Designing a minibinder against a DUF4160 domain-containing protein

The site on this DUF4160 domain-containing protein from Lachnospiraceae posed a problem of mixed chemistry. Small hydrophobic side chains on a helical face lay among charged and polar groups, beside a strand bearing tyrosines. An 87-residue minibinder had to cover the nonpolar surface while accommodating its water-loving neighbors. All structures and binding effects described here were predicted by computation, not measured.

Target sequence: MPVYIRYRGWYVYFWTNENDEPIHFHIAQGKPTPNATKIWILQNNSFRLENNNSKVPANVLRHILAVMQVSIEEYKEYWLTYHHEIHYHEPR

Starting binder: MNDPNESPAARRRRRRAHYKRMIYRLMAMLGIDPAGDEELQRMIDDILQPLLDGLAEVDAHPEKYSPAALRRVRRRFTRRVLRLLFR

Here is the predicted structure of the unmutated complex.
């Protein structure tokens, strides 16, 4: 699993064996885990929280989301080195 | 992304507004208020200028620049915004 950034013991990452998944990222403390917090990147470059299973504190989440927002095109490039395509989660 | 009927000046104004709003939104998320802070507003404008110049240069000369050139322009912008937000 590629790690994109680390922030105060928190890891931002994704799994490479999730074929056809819309672009997203996970957040976990200490070590990447399979059931960690999941956040979708939407087509308008906004974020949708799927779950907060890692129990990321609100202040940490705000900081991570700010970094992800400003570097979102860099993150998409990183995603594409492993997945070869991007499609987006469709909001209800 | 680029409206073929949009003038370069109009495109620059739209881009400036777009990226400035993004920076202000990020500041609001982090509890930073640029209103009434002329130094901070100047720093924001100084960060925007090289981004807008780089994007305009690539638009004007698409045969001259690879996709890597756009990535470099955006990466520099990203670095400067992060430096501002977490200084």

At the start, binder helix 1 laid L26, M29 and L30 across target H63, L65, A66, Q69 and V70. From helix 3, binder T78, V81, L82 and F86 covered a stretch that included target V67 and V70, while R71 and R75 reached target E77 and E74, respectively. All replacements were in the binder, and each round was built on and compared with the best design so far.

Round 1. M29E+R71K was disfavored by the calculation. Binder M29 had rested against target L65 and A66, and R71 had formed a salt bridge with target E77. The variant could not be placed reliably, so its contacts were unknown. A carboxylate on a nonpolar patch was a plausible cost, and the starting design was retained.

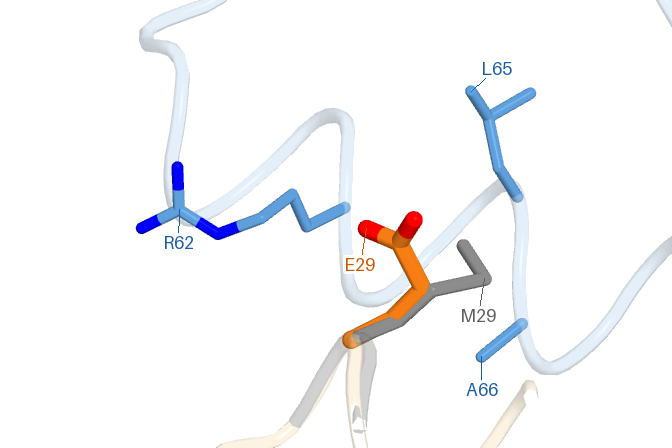
M29E near target R62, L65 and A66, overlaid on the earlier pose, with the old side chain gray, the new one orange and target residues blue. The close-ups each come from a single predicted structure, whose polar contacts are dashed; the description keeps to bonds found in a majority of the models.

Round 2. With L30A+P50S+L82R, predicted affinity rose sharply. The binder shifted position. L82 had touched target V67 and V70, whereas R82 kept V67, hydrogen-bonded to target Y4 and S71, and formed a salt bridge with E74. Arginine's hydrocarbon stem and charged tip seemed well suited to this boundary. The smaller A30 gave up target A66 but gained a backbone hydrogen bond to H63, and position 50 stayed outside the interface. Binder R79, L85 and F86 also picked up target E74, V67 and Y7, respectively. Credit could not be divided among the replacements, and all were carried forward.

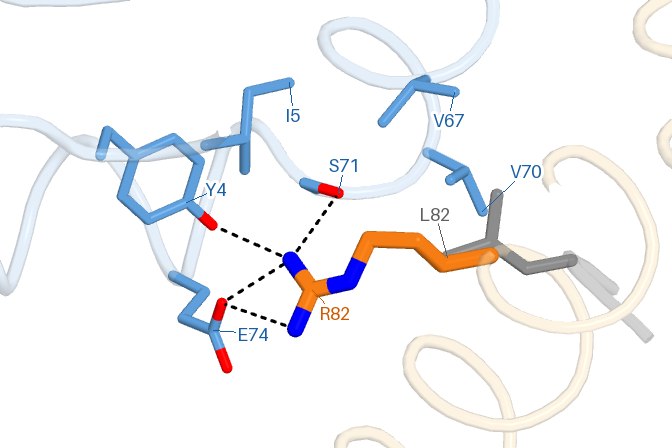
L82R with target Y4, I5, V67, V70, S71 and E74.

Round 3. The calculation strongly disfavored A30E+R82L+L85A. No dependable complex emerged. The replacements removed the polar tip of R82, shortened the leucine that had covered target A66 and V67, and put a larger, charged group where alanine had met target H63. Any of these could have contributed.

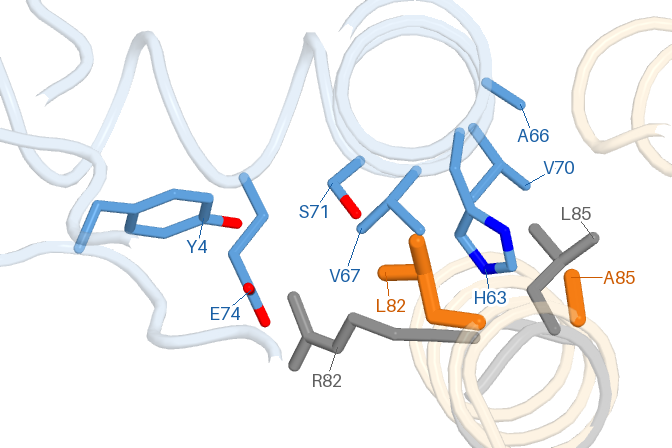
R82L and L85A overlaid on the earlier pose, near target Y4, H63, A66, V67, S71 and E74.

Round 4. R79Y+V81W brought a large fall in predicted affinity. Binder R79 had paired with target E74, and V81 had sat against target V70. Tyrosine could not supply the positive charge, and tryptophan may have been too bulky, but the binder's placement was too uncertain to check either idea.

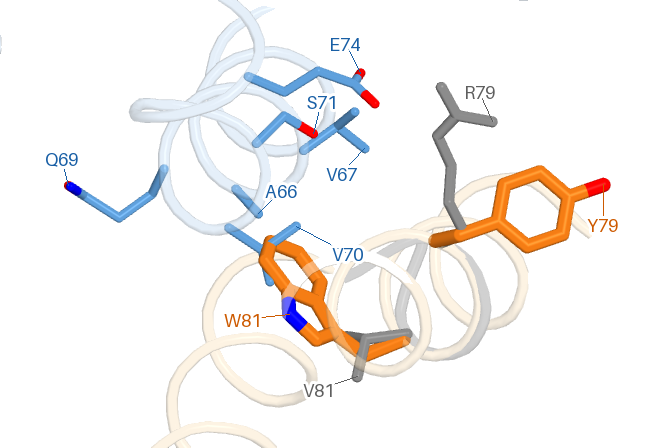
V81W and R79Y overlaid on the earlier pose, near target V67, V70, S71 and E74.

Round 5. Predicted affinity fell steeply with A30L+R82A. The model again found no trustworthy arrangement. Alanine could not reproduce the bonds from R82 to target Y4, S71 and E74, and leucine restored bulk beside target H63, so both were possible causes.

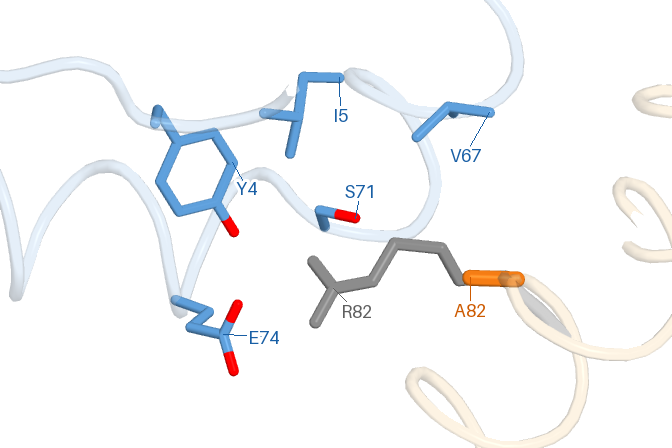
R82A overlaid on the earlier pose, with target Y4, I5, V67, S71 and E74.

Round 6. I32V+F86M was favored by the calculation. Binder loop position 32 only grazed target H63 before and after. F86 had contacted target I5, Y7, H63 and V67, while M86 kept just Y7 and V67, and binder T78 lost target S71. A flexible methionine may have fitted more comfortably than a rigid ring, though the contacts themselves did not explain the gain. This variant became the best design so far.

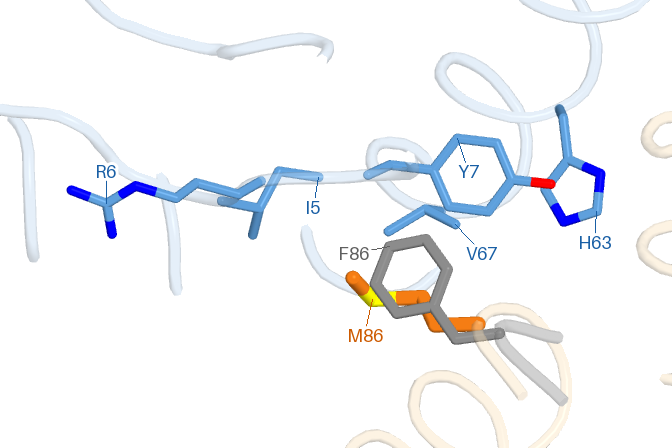
F86M with target I5, R6, Y7, H63 and V67.

Round 7. Y19F+G31D+V73I left predicted affinity about the same. Binder G31 had no lasting partner, and D31 formed a salt bridge with target R62. Positions 19 and 73 remained away from the target. The new charge pair may have gained little over interacting with water, and the replacements were not kept.

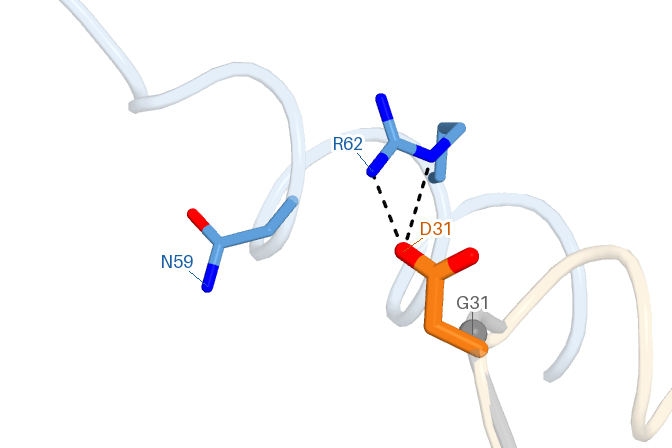
G31D with target N59 and R62.

Round 8. Predicted affinity fell with R79K+R87N. Binder R79 had formed a salt bridge with target E74, which K79 hardly reached, and N87 lost a glancing contact with target R8. Lysine preserved the charge, but its shorter reach and lack of a broad guanidinium group may have mattered.

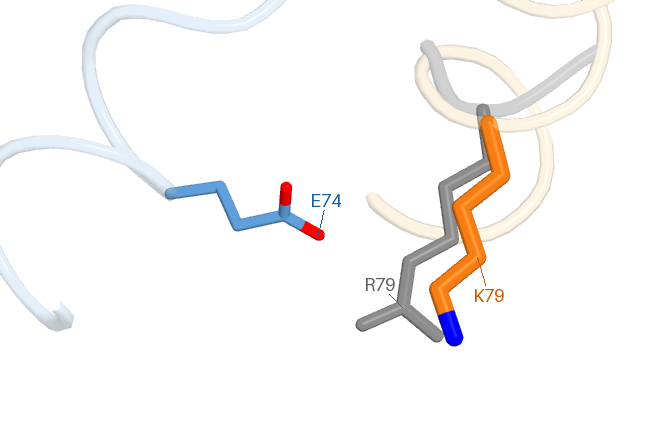
R79K with target E74.

Round 9. The calculation disfavored M29A+A35L+T78D. Binder A29 gained a backbone hydrogen bond to target R62 but lost methionine's cover of L65 and A66. D78 still met target V70, now bringing a negative charge to a nonpolar spot near target E74. Both changes looked costly, while position 35 had no persistent contact in either form.

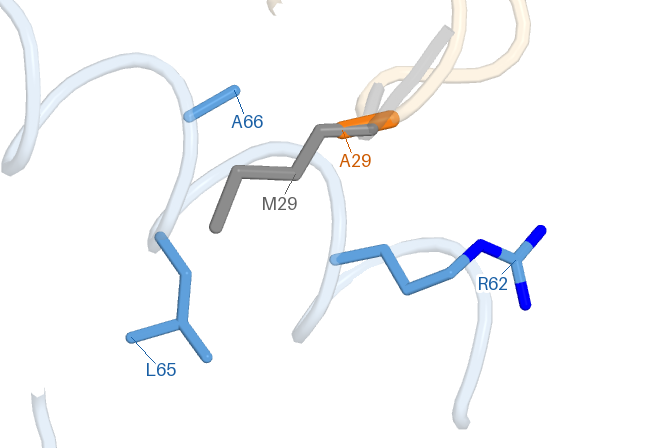
M29A with target R62, L65 and A66.

Round 10. L26W+A30S+R75K lowered predicted affinity. Like the leucine before it, binder W26 lay against target Q69 and V70, and K75 preserved the salt bridge with target E77. Binder M29 even gained target Q69. S30 stayed on target H63 but lacked the backbone hydrogen bond, perhaps because the added bulk had moved helix 1.

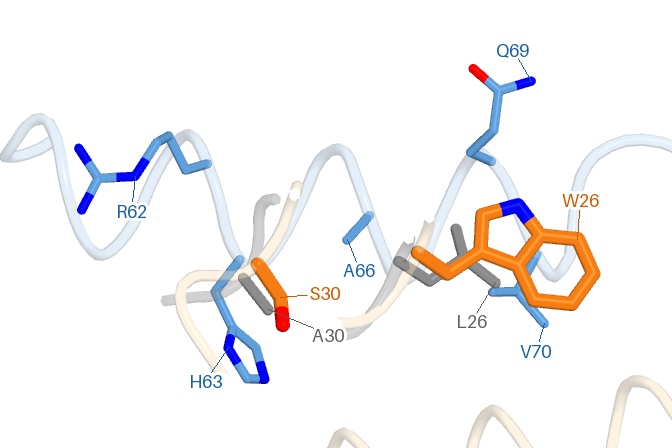
L26W and A30S with target R62, H63, A66, Q69 and V70.

Round 11. M29L+R79K+R87K was heavily disfavored by the calculation. Binder L29 kept target A66 but no longer reached L65, and K79 lost target E74 altogether. K87 brushed target R8 much as arginine had. The longer methionine and arginine at 29 and 79 appeared to span gaps that similar side chains could not.

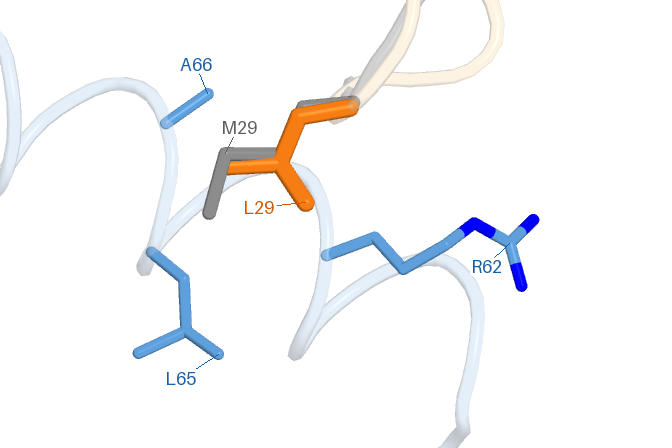
M29L with target R62, L65 and A66.

Round 12. For L26M+R82E, predicted affinity dropped a long way. Binder M26 retained target Q69 and V70. E82 still touched target V67 but lost arginine's bonds to Y4, S71 and E74, and binder L85 slipped off target A66. Placing an acid beside target E74 was the likeliest cause, although it was not tested alone.

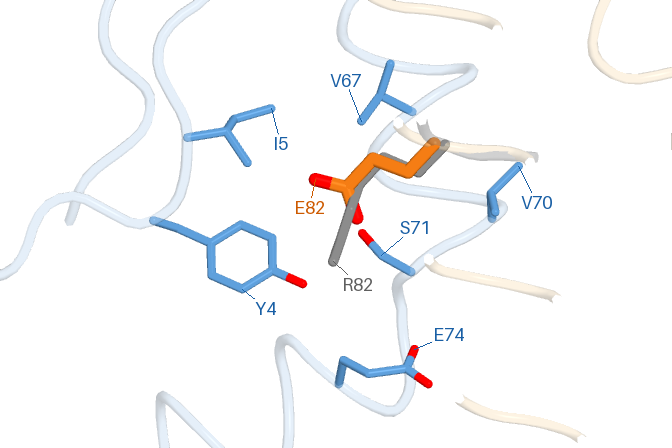
R82E with target Y4, I5, V67, V70, S71 and E74.

Round 13. The calculation strongly disfavored L26Q+A28L. Binder Q26 met the same target residues as leucine, Q69 and V70, while position 28 stayed out of contact and binder L85 lost target A66. A polar amide against valine probably made a poorer hydrophobic seal, even with its partners unchanged.

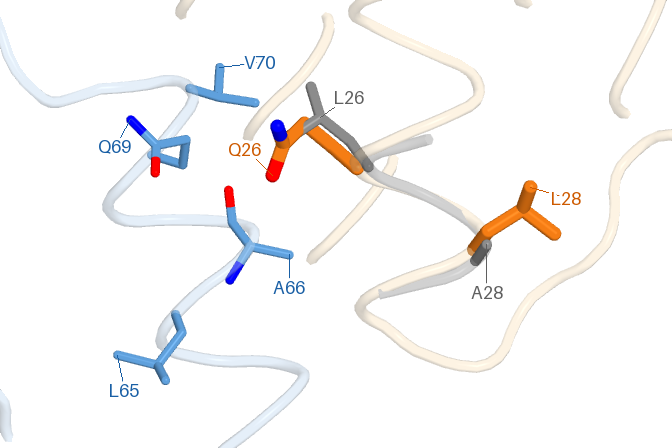
L26Q and A28L with target L65, A66, Q69 and V70.

Round 14. A28E+T78S+M86A caused a steep fall in predicted affinity. Binder M86 had lain against target Y7 and V67, but A86 only skimmed Y7. S78 kept target V70 and added a hydrogen bond to its backbone, while binder A30 lost its bond to target H63. Position 28 remained without a partner. The loss of nonpolar cover probably outweighed the new bond.

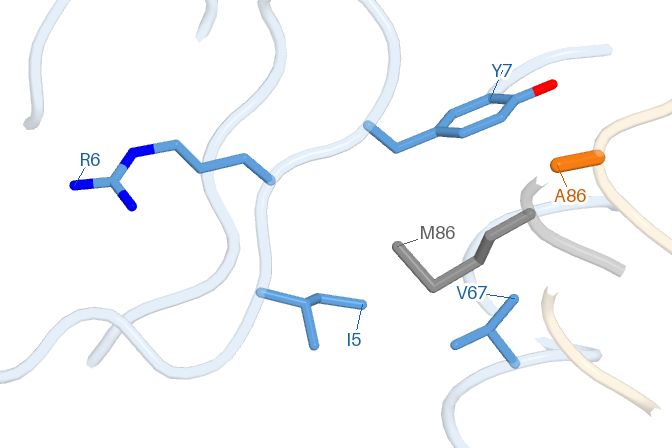
M86A with target I5, R6, Y7 and V67.

Round 15. Predicted affinity fell sharply with A30L+R82L. Restoring these starting leucines left no credible model of the complex. The result supported the joint value of binder A30 at target H63 and R82 at target Y4, S71 and E74, without separating their roles.

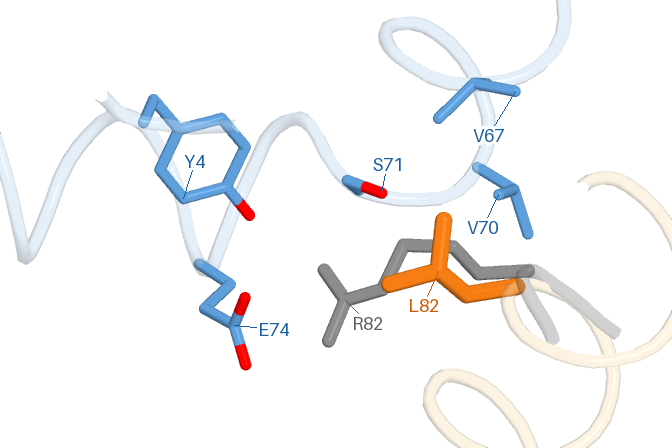
R82L overlaid on the earlier pose, with target Y4, V67, V70, S71 and E74.

Round 16. Y19F+G31D was neither favored nor disfavored by the calculation. Binder D31 again paired with target R62 where glycine had made no stable contact, and position 19 remained outside the interface. The resemblance to round 7 suggested that V73I had mattered little there. Neither replacement was kept.

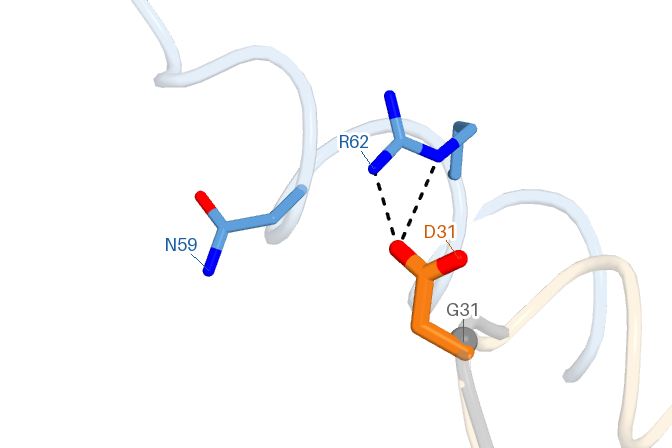
G31D beside target N59 and R62.

Round 17. With V32A+R79I+V81I, predicted affinity fell. Binder A32 lost a faint contact with target H63, and I81 met target V70 as valine had. The uncharged I79 gave up target E74. Binder R75 formed a salt bridge with E74 instead, but apparently did not make up for the losses.

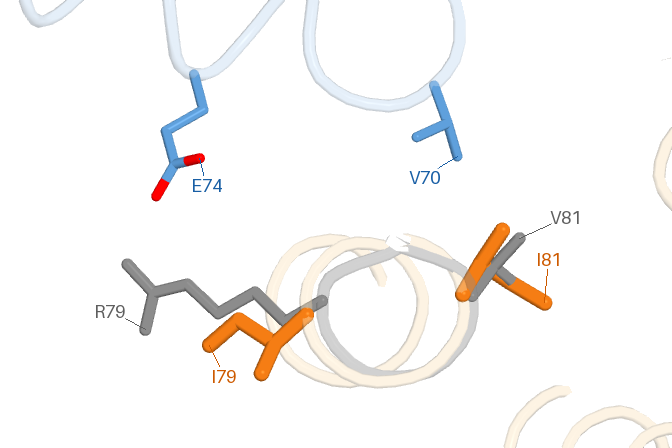
V81I and R79I with target V70 and E74.

Round 18. A28W+M29K+L85M was disfavored by a wide margin in the calculation. Binder M85 preserved leucine's contacts with target H63, A66 and V67, and W28 found no partner. K29 lost target L65 and only skirted A66 and R62, while binder L26 lost target Q69. Lysine probably suited this nonpolar patch poorly, especially beside the positive R62.

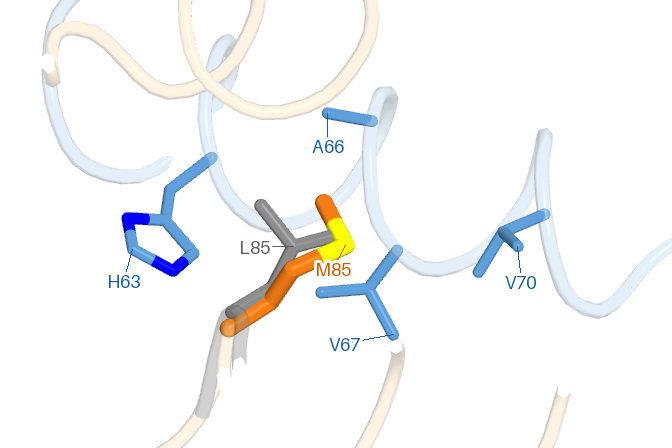
L85M with target H63, A66, V67 and V70.

Round 19. A28G+R82G+R87W produced a large drop in predicted affinity. The binder's position could not be established. Glycine removed the R82 side chain that had linked target Y4, V67, S71 and E74, and glycines at 28 and 82 may also have destabilized the binder's helices. The effect of tryptophan at 87, formerly near target R8, was unknown.

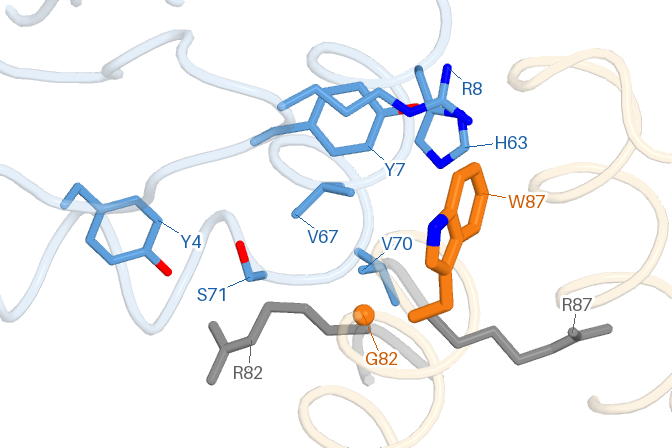
R82G and R87W overlaid on the earlier pose, near target Y4, Y7, R8, V67 and S71.

The best design overall came from round 6 and carried L30A+I32V+P50S+L82R+F86M. The calculation favored it strongly over the start and modelled its interface with confidence.

Final binder: MNDPNESPAARRRRRRAHYKRMIYRLMAMAGVDPAGDEELQRMIDDILQSLLDGLAEVDAHPEKYSPAALRRVRRRFTRRVRRLLMR

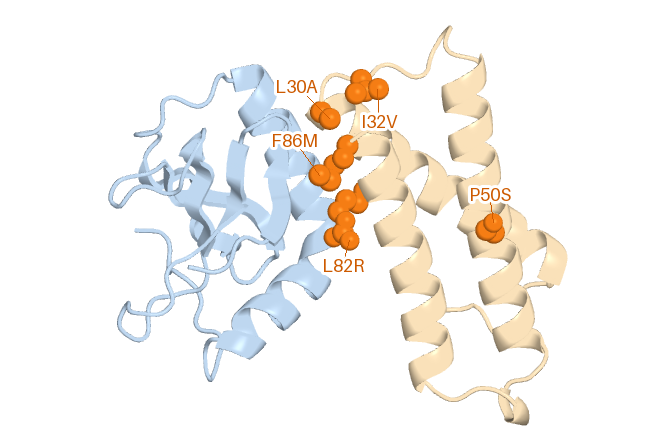
The final complex, with the target pale blue, the binder pale orange and side chains that differ from the start as orange spheres.

The predictions favored hydrophobic cover of the target's helical face, with positive charge at its acidic edge. Binder L26, T78 and V81 surrounded target V70, the long M29 reached L65 and A66, L85 covered A66 and V67, and M86 spanned Y7 and V67. A small alanine at binder position 30 suited the close approach to target H63. Arginine at 82 joined nonpolar contact at target V67 to polar bonds with Y4, S71 and E74, supported by R79 at E74 and R75 at E77.

Because replacements always came in groups, these preferences remained inferences. The predictions argued against removing the arginines at 79 or 82, even for lysine at 79, and against shortening 29 or 86. They also disfavored variants with polar or charged groups at 26 or 29, acid at 78, or added bulk at 30 or 81. An extra salt bridge to target R62 brought no clear predicted benefit.